# Antibody variants against a KTSC domain-containing protein

The target is a KTSC domain-containing protein from Bacillota: MGGTAMKKSIDGKVINMDFVEGKTLSTVGYDDESKVLAIEFTRGPVHVYNEVPKNVFDELLKAPSPDVYFDEKIRYVYKNRRVW

The starting antibody Fv, numbered sequentially along each chain, is: VH: QVQLQQSGAELVKPGASVKLSCKASGYDITDMSMQWVKQRPGQGLEWIGEIDPDIGIINYNQKFKGKATLTVDTSSSTAYMQLSSLTSEDSAVYYCANYENDDYYWGQGTTLTVSS VL: DVVMTQTPLSLPVSLGDQASISCRSSQSIDPEIERYLIHWYLQKPGQSPKLLIYKLSNRESGVPDRFSGSGSGTDFTLKISRVEAEDLGVYFCSQIKNSKITFGGGTKLEIK

Predicted structure:
């Protein structure tokens, strides 16, 4: 299912959020200029991950399981904060 | 500043269950994943598992599945680990620890002694 | 699961010596995708572990520059350039892979 992009305002920037098929992750978005990856979780919180290379975002979108990819390659690798 | 205050020492009999607590202060308990670590006397550290009540992740070391159950009560800012079917192999110091952007904050440890 | 094998188990030194502690993982760690999530801790008697080095080579705030971490593939090293009395204790490495943390067995740094 290709999700229609949702927009979220994060740190004064608008980031387009795409749906992913995860049990833990709901939508993900990326801002090329700031290298910020935004993740909305199915429980509701939104976290931003800093200094994320674009290829990591692309791989997350293509992953057979976004939840597994996040847990193995993103969660403990990039500094983050809850923004919502 | 983050502080983790763990419950006091426990002396329990084999076959019983125990529930260890870890009270968080200086931050919202949902802001960080709570890790639990076992250390038997004179031995190394063994990761038990983690619970992140914010994003809904609970991960266990396979060795501790069925032995340990991790929960968080956000209203009391307290994380819990229940250990069931206790044996002498469960006698150890148990630590809770928070992980936040490569900074770890450790509780002082709770000594559990399982003795008949 | 990844097994972290730490050597030596005991490292007797004189104050002022250089010390080197090795940690080897049972599985290769890809530096480009998984980043080296190798951490080093010091545990003094009666205390909880304290983080020294995170992500292979980054010193935690307040850790003296005589501590350094390095390595690649399966082999990782913590070095102490000049051992001081405050450095004595048990050192552990750890790594994170597949959302699991594994620790090395520990190295006791002690006076000869």
């Amino acid at each position: 299912m290709g999700g229609t992009a949702m927009k979220k305002s994060i740190d004064g920037k608008v980031i387009n959020m795409d749906f992913v098929e995860g049990k833990t992750l709901s939508t993900v978005g990326y801002d090329d200029e700031s290298k910020v990856l935004a993740i909305e979780f199915t429980r509701g919180p939104v976290h931003v991950y800093n200094e994320v290379p674009k290829n990591v975002f692309d791989e997350l979108l293509k992953a057979p399981s976004p939840d597994v990819y996040f847990d193995e390659k993103i969660r403990y690798v990039y500094k983050n904060r809850r923004v919502w | 500043q983050v502080q983790l205050q763990q419950s006091g020492a426990e002396l329990v009999k084999p076959g019983a269950s125990v529930k260890l607590s870890c009270k968080a202060s200086g931050y919202d308990i949902t802001d960080m994943s709570m890790q639990w670590v076992k250390q038997r006397p004179g031995q190394g550290l063994e990761w038990i598992g983690e619970i992140d009540p914010d994003i809904g992740i609970i991960n266990y070391n396979q060795k501790f599945k069925g032995k340990a159950t991790l929960t968080v009560d956000t209203s009391s800012s307290t994380a819990y680990m229940q250990l069931s079917s206790l044996t002498s192999e469960d006698s150890a110091v148990y630590y809770c620890a928070n992980y936040e952007n490569d900074d770890y904050y450790w509780g002082q440890g709770t000594t559990l002694t399982v003795s008949s | 699961d990844v097994v972290m094998t730490q050597t030596p188990l005991s490292l007797p030194v004189s104050l002022g010596d250089q010390a080197s502690i090795s940690c080897r993982s049972s599985q290769s760690i890809d530096p480009e995708i998984e980043r080296y999530l190798i951490h080093w801790y010091l545990q003094k008697p009666g205390q909880s572990p304290k983080l020294l080095i995170y992500k292979l080579s980054n010193r935690e705030s307040g850790v003296p520059d005589r501590f350094s971490g390095s390595g690649s593939g399966t082999d990782f090293t913590l070095k102490i350039s000049r051992v001081e009395a405050e450095d004595l204790g048990v050192y552990f490495c750890s790594q994170i892979k597949n959302s699991k943390i594994t620790f090395g067995g520990g190295t006791k740094l002690e006076i000869k």

All structures and binding outcomes here are computed predictions, not measurements.

## CDR-H2 and the surface around target Arg75

With heavy I55A and G56L in place, the antibody is predicted to bind worse. Heavy Ile55 originally rests against the rings of target Phe41, His47 and Phe70, while heavy Gly56 grazes target Arg43. The variant cannot be placed reliably on the target. Alanine may leave the aromatic patch uncovered, or leucine may strain a loop that relies on glycine's flexibility.

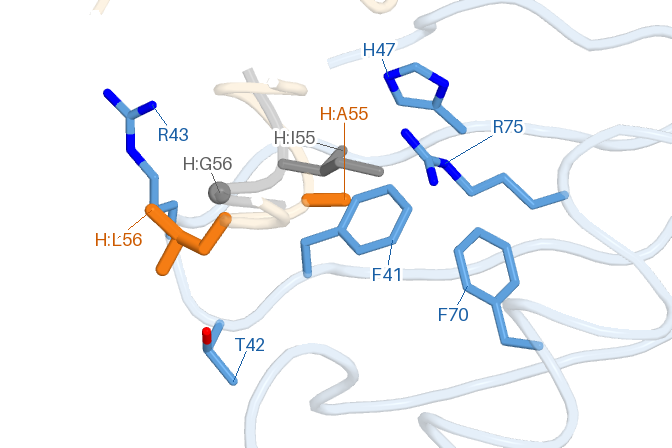
Heavy I55A and G56L near target Phe41, Arg43, His47 and Phe70, with old side chains gray, new ones orange and target residues blue. Dashes in these pictures mark polar contacts in a single prediction; the text goes by what most predictions agree on, which may be fewer bonds.

For heavy D52S with I57P, predicted binding deteriorates sharply relative to the parent sequence. Heavy Asp52 forms a salt bridge with target Arg75, and heavy Ile57 lies against target Thr24 and Arg75. Serine removes the charge and proline restricts the backbone, either of which could explain why no dependable complex emerges.

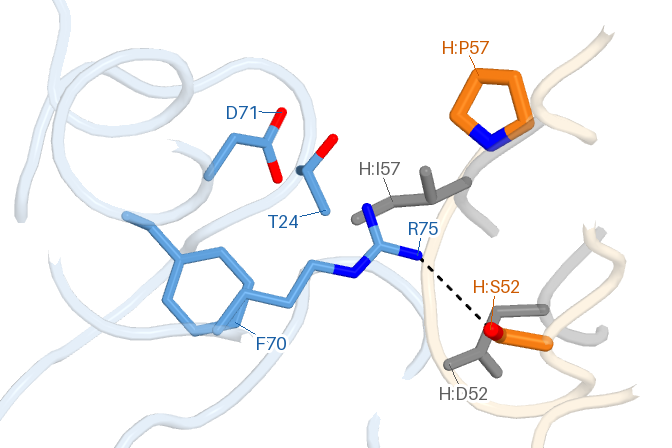
Heavy D52S and I57P beside target Thr24, Phe70, Asp71 and Arg75.

Heavy D52Y with Y99D appears highly detrimental to modelled binding. The pair removes both the Asp52 salt bridge and the heavy Tyr99 ring that meets target Tyr76, and the binding mode becomes uncertain. This variant alone cannot separate the two losses.

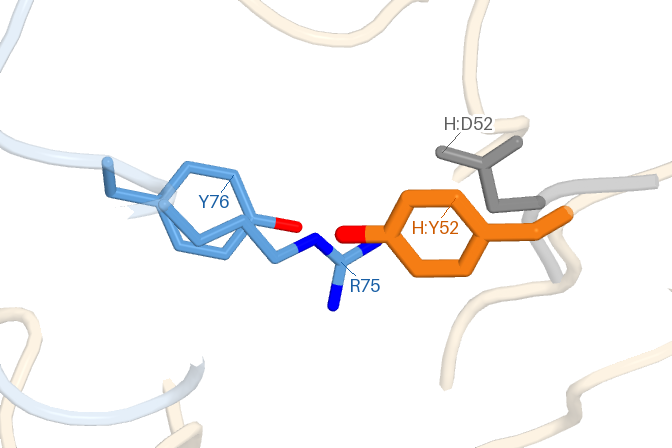
Heavy D52Y, overlaid on the parent pose, near target Arg75 and Tyr76.

With heavy D52Y and light N98S in place, the antibody is predicted to bind better. Heavy Tyr52 trades the salt bridge for packing against target Arg75, and light Ser98 hydrogen bonds to target Glu72, which asparagine only touches. Light Ser99 gains a hydrogen bond to Arg75 but loses one to the target Asp71 backbone, while heavy Ile55 and Ile57 release target His47 and Thr24, respectively.

Both mutations enter the parent sequence, and neither can take sole credit. Since Tyr52 is acceptable here, heavy Y99D is the likelier cause of the preceding result.

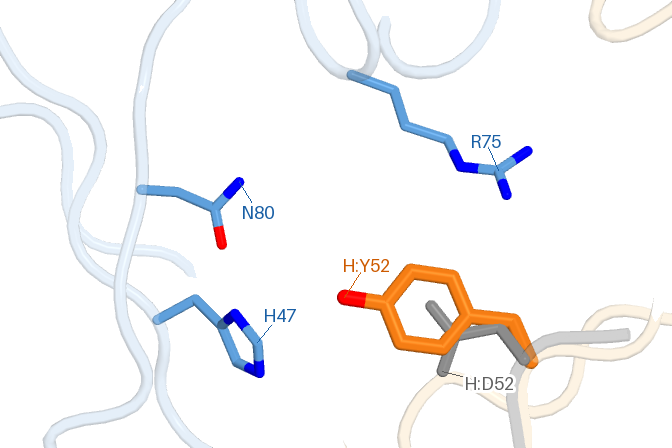
Heavy D52Y with target His47, Arg75 and Asn80.

For heavy E50N with D102R, expected binding falls far below that of the new parent sequence. Heavy Glu50 both pairs with target Arg75 and hydrogen bonds to target Tyr76, whereas heavy Asp102 only brushes target Lys79. The variant has no well-defined placement, plausibly because it removes two acids and adds a positive charge opposite a basic surface.

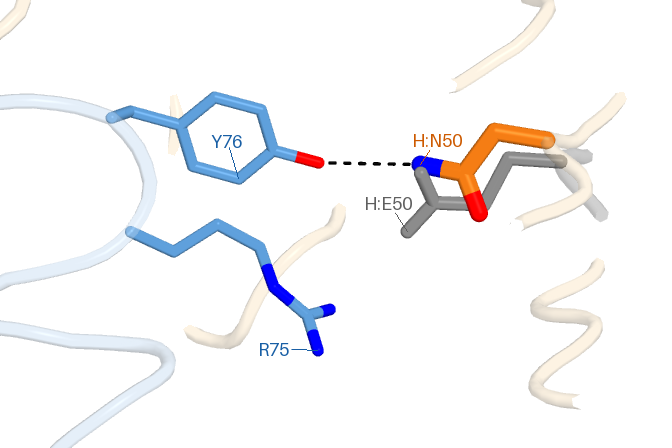
Heavy E50N facing target Arg75 and Tyr76.

## The CDR3 loops along the target helix and adjoining loop

Light S98T with S99A appears detrimental to predicted binding. The two serines hydrogen bond to target Glu72, Asp71 and Arg75, but light Thr98 and Ala99 merely rest against Glu72 and Asp71. Alanine has no hydroxyl, and threonine's branching may misdirect its own, so this polar patch seems to need more than simple contact.

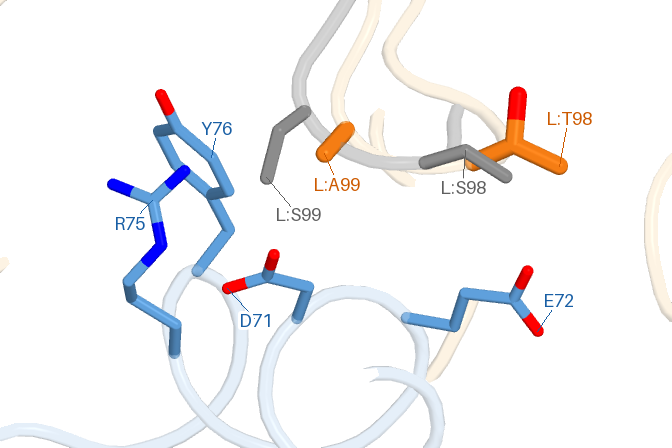
Light S98T and S99A near target Asp71, Glu72, Arg75 and Tyr76.

With heavy N101K and light S99W in place, the antibody is expected to bind far worse. Heavy Asn101 lies along target Lys79 and hydrogen bonds to the backbone and side chain of target Asn80, while light Ser99 bonds to target Asp71 and Arg75. No reliable arrangement replaces these contacts. Lysine may be repelled by Lys79, and tryptophan may be too large for the serine's site.

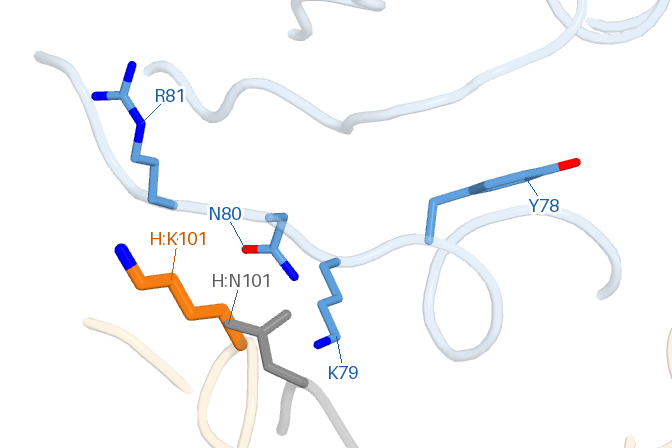
Heavy N101K, overlaid on the parent pose, beside target Tyr78, Lys79, Asn80 and Arg81.

For heavy Y99D with D103N, predicted binding deteriorates greatly. Heavy Tyr99 contacts target Tyr76, heavy Asp103 has no consistent partner on the target, and the variant's own contacts are unresolved. Both variants containing Y99D fare very poorly, which suggests that a carboxylate cannot replace this ring, although neither tests the mutation alone.

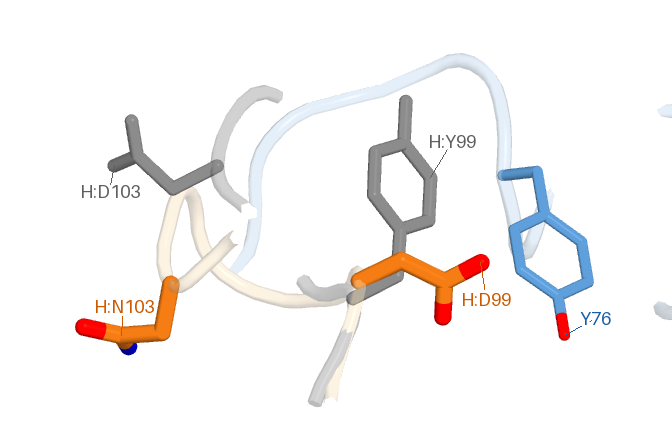
Heavy Y99D and D103N, overlaid on the parent pose, with target Tyr76.

Light I96S with S98Y appears strongly detrimental to computed binding. Light Ile96 gives target Tyr76 a nonpolar neighbour, and light Ser98 bonds to target Glu72. The variant finds no convincing fit, perhaps because serine leaves a gap beside Tyr76 or tyrosine crowds Glu72.

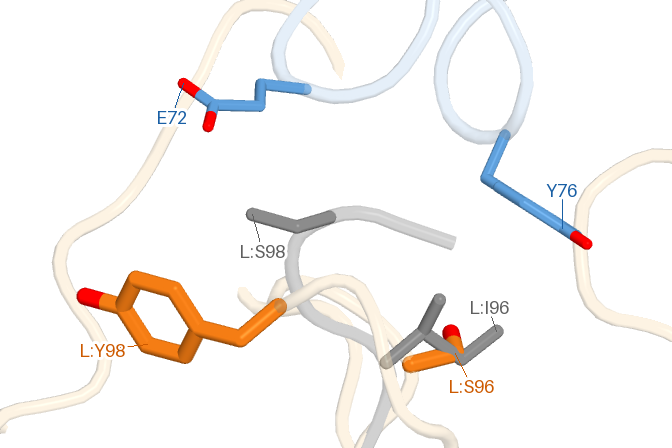
Light I96S and S98Y, overlaid on the parent pose, near target Glu72 and Tyr76.

With heavy N101T and light I33S in place, the antibody is predicted to bind worse. Heavy Thr101 touches target Tyr76 through Lys79 but lacks asparagine's hydrogen bonds to target Asn80. Light Ser33 gives up isoleucine's packing against target Val77 and Tyr78. Nearby, light Arg35 gains contact with Val77, and light Asp30 loses a salt bridge to target Lys73. The added packing apparently does not repay these losses.

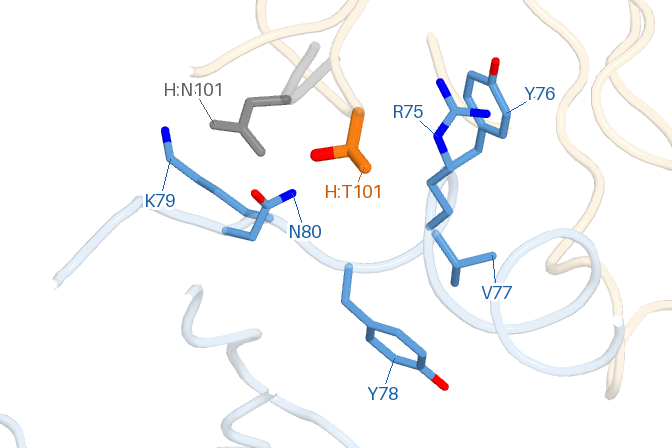
Heavy N101T alongside target residues Arg75 through Asn80.

## CDR-H1, CDR-H2 and the target arginines

For heavy D31L with Y52N, modelled binding declines relative to the parent sequence. Heavy Leu31 still touches target Arg82 but cannot keep aspartate's salt bridge, and heavy Asn52 scarcely reaches target Arg75. These losses seem to outweigh a new hydrogen bond from heavy Ser33 to target Tyr76 and restored packing against target His47 and Thr24.

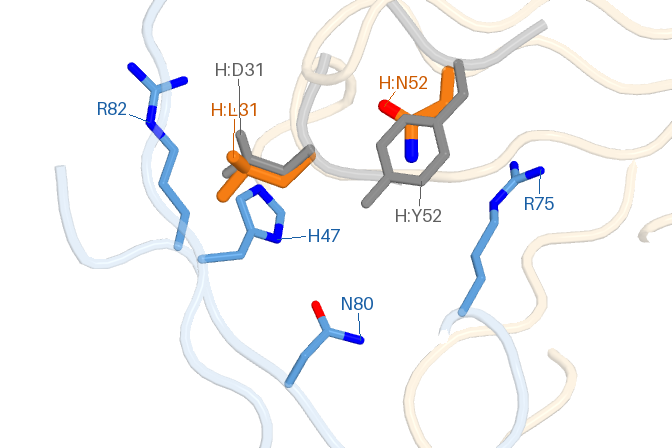
Heavy D31L and Y52N with target His47, Arg75, Asn80 and Arg82.

Heavy P53E with E100Q appears largely inconsequential for predicted binding. Heavy Glu53 keeps proline's backbone hydrogen bond to target Arg43 and adds a salt bridge, while heavy Gln100 turns a marginal contact with target Asn80 into a hydrogen bond. Heavy Asp31 loses its salt bridge to target Arg82, possibly offsetting those gains. The parent sequence stays unchanged.

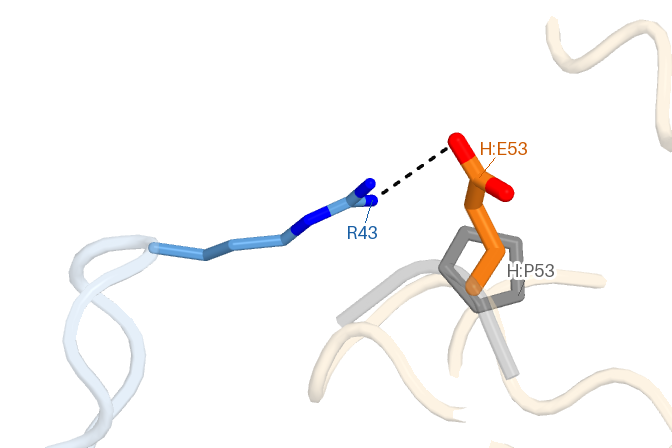
Heavy P53E next to target Arg43.

With heavy S33D and P53E in place, the antibody is predicted to bind better. Where heavy Ser33 hydrogen bonds to target Arg75, Asp33 forms a salt bridge and also bonds to target Tyr76. Heavy Glu53 again pairs with target Arg43. Heavy Ile55 regains target His47, although heavy Asp54 loses its hydrogen bond there and heavy Asp31 its salt bridge to target Arg82.

Both mutations join the parent sequence. Comparison with the preceding variant points toward Asp33, an extra acid beside Arg75, but the absence of E100Q prevents a clean attribution.

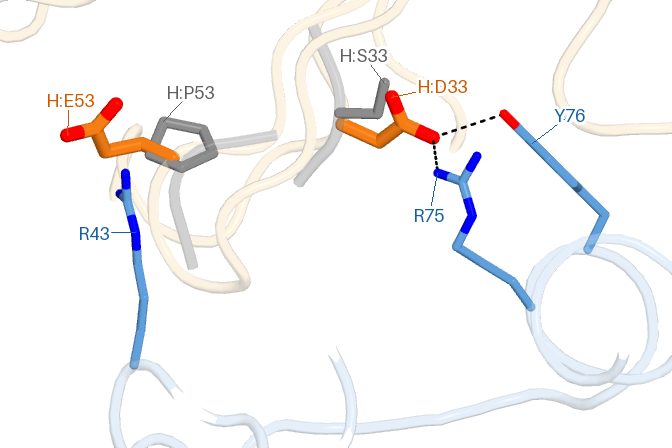
Heavy S33D and P53E facing target Arg43, Arg75 and Tyr76.

## Heavy Asn101 and the nonpolar contacts

For heavy D31Q with N101K, predicted binding drops steeply relative to the updated parent sequence. The antibody shifts on the target. Heavy Gln31 leaves target Arg82 and only skims Tyr78 and Asn80. Heavy Lys101 abandons target Lys79 and Asn80 for Phe41, Phe70 and Arg75, pairing with target Asp71 but approaching Arg75's positive charge.

The hydrogen bonds from heavy Asp33 to target Tyr76 and from light Ser98 to target Glu72 disappear, as does heavy Ile55's contact with target His47. One new salt bridge seems a poor exchange for this disruption.

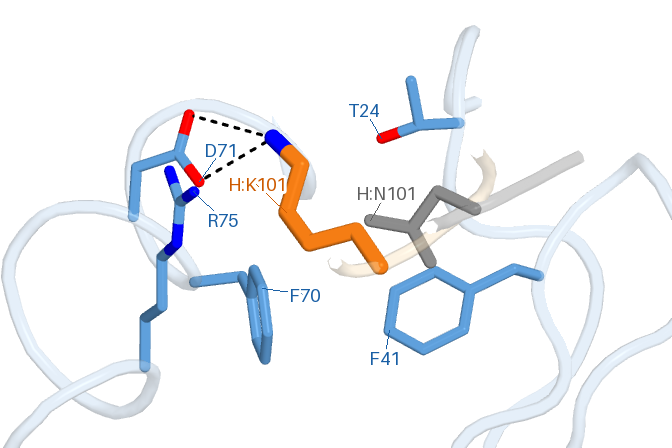
Heavy N101K, with the parent antibody overlaid on the new pose, near target Phe41, Phe70, Asp71 and Arg75.

Light R35K with K97R appears roughly neutral for modelled binding and is not carried forward. Light Lys35 loses arginine's contact with target Val77, and light position 97 has no steady contact in either form. Both mutations preserve charge, and the lost contact is probably a minor one.

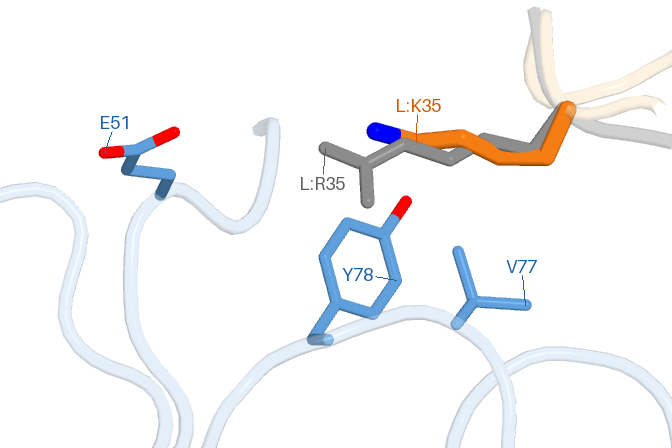
Light R35K near target Glu51, Val77 and Tyr78.

With heavy I55Y and light L37Y in place, the antibody is expected to bind much worse. Heavy Ile55 sits against target Phe41 and His47, and light Leu37 against target Tyr76 and Val77. No trustworthy complex is obtained with the tyrosines, suggesting that at least one site cannot accept a larger, more polar ring.

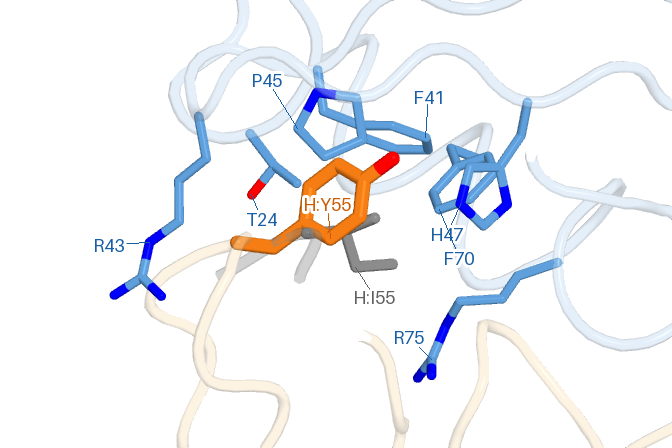
Heavy I55Y, overlaid on the parent pose, among target Phe41, Pro45, His47 and Phe70.

For heavy N101R with light D30E, predicted binding deteriorates. Heavy Arg101 loses asparagine's contacts with target Lys79 and the Asn80 backbone, and light Glu30 loses a faint contact with target Lys73. Target His47 gains a hydrogen bond from heavy Asp31 but parts from heavy Ile55. Like lysine and threonine, arginine seems unable to reproduce asparagine's hydrogen bonding at heavy position 101.

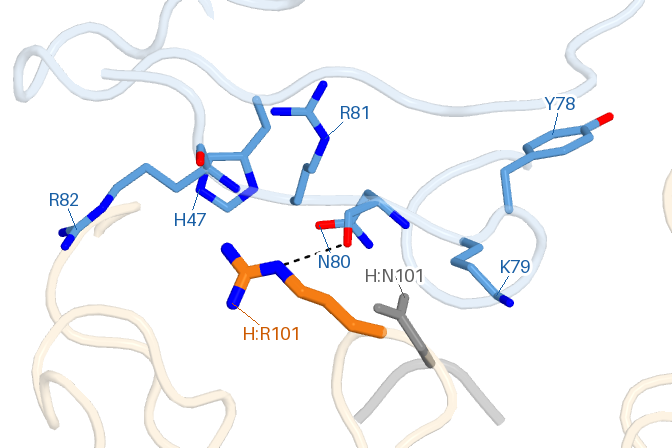
Heavy N101R with target His47, Lys79, Asn80 and Arg82.

Heavy N59I with light I96D appears severely detrimental to predicted binding. Heavy Asn59 makes only glancing contact with target Arg75, whereas light Ile96 lies against target Tyr76. The variant's placement is uncertain, but burying a charge beside that ring is a plausible cause, consistent with the earlier result involving light I96S.

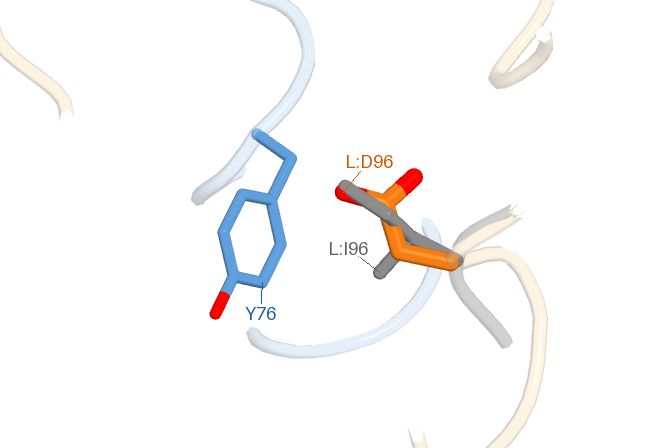
Light I96D, overlaid on the parent pose, beside target Tyr76.

## The interface as a whole

The best design carries heavy S33D, D52Y and P53E together with light N98S. It is predicted to bind far better than the starting antibody, with moderate confidence in the modelled interface.

Its sequence is: VH: QVQLQQSGAELVKPGASVKLSCKASGYDITDMDMQWVKQRPGQGLEWIGEIYEDIGIINYNQKFKGKATLTVDTSSSTAYMQLSSLTSEDSAVYYCANYENDDYYWGQGTTLTVSS VL: DVVMTQTPLSLPVSLGDQASISCRSSQSIDPEIERYLIHWYLQKPGQSPKLLIYKLSNRESGVPDRFSGSGSGTDFTLKISRVEAEDLGVYFCSQIKSSKITFGGGTKLEIK

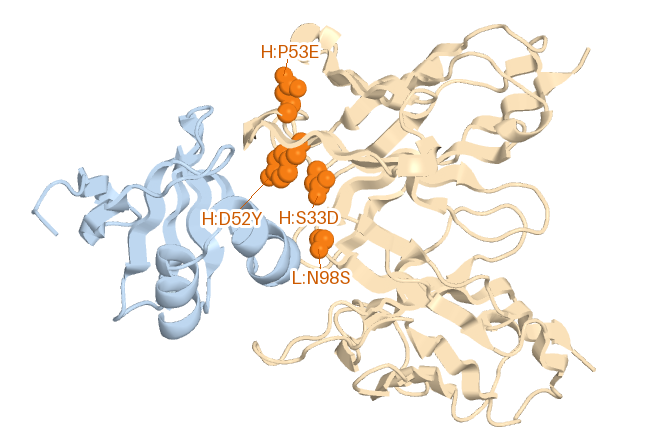
The whole final complex, with the target pale blue, the antibody pale orange and side chains that differ from the start as orange spheres.

The predictions favor an acidic heavy chain opposite the target's arginines: Asp33 and Glu50 at Arg75, Glu53 at Arg43, and Asp28 and Asp54 at Arg82, with Asp31 alongside. Heavy position 52 need not be acidic and accepts tyrosine, although that ring is not among the final steady contacts.

Around target Tyr76 and Val77, they favor an aromatic ring at heavy 99 and aliphatic side chains at light 37 and 96. A medium-sized nonpolar residue at heavy 55 covers target Phe41 and His47. Compact hydrogen-bonding residues suit the flanks, with light Ser98 and Ser99 at target Glu72 and Asp71, and heavy Asn101 at the target Asn80 backbone.

Because every variant pairs two mutations, advice on single positions remains an inference. The predictions disfavor removing the acid at heavy 50, placing aspartate or serine among the nonpolar contacts of target Tyr76, putting long basic side chains at heavy 101, and forcing bulky rings into heavy 55 or light 37, 98 and 99.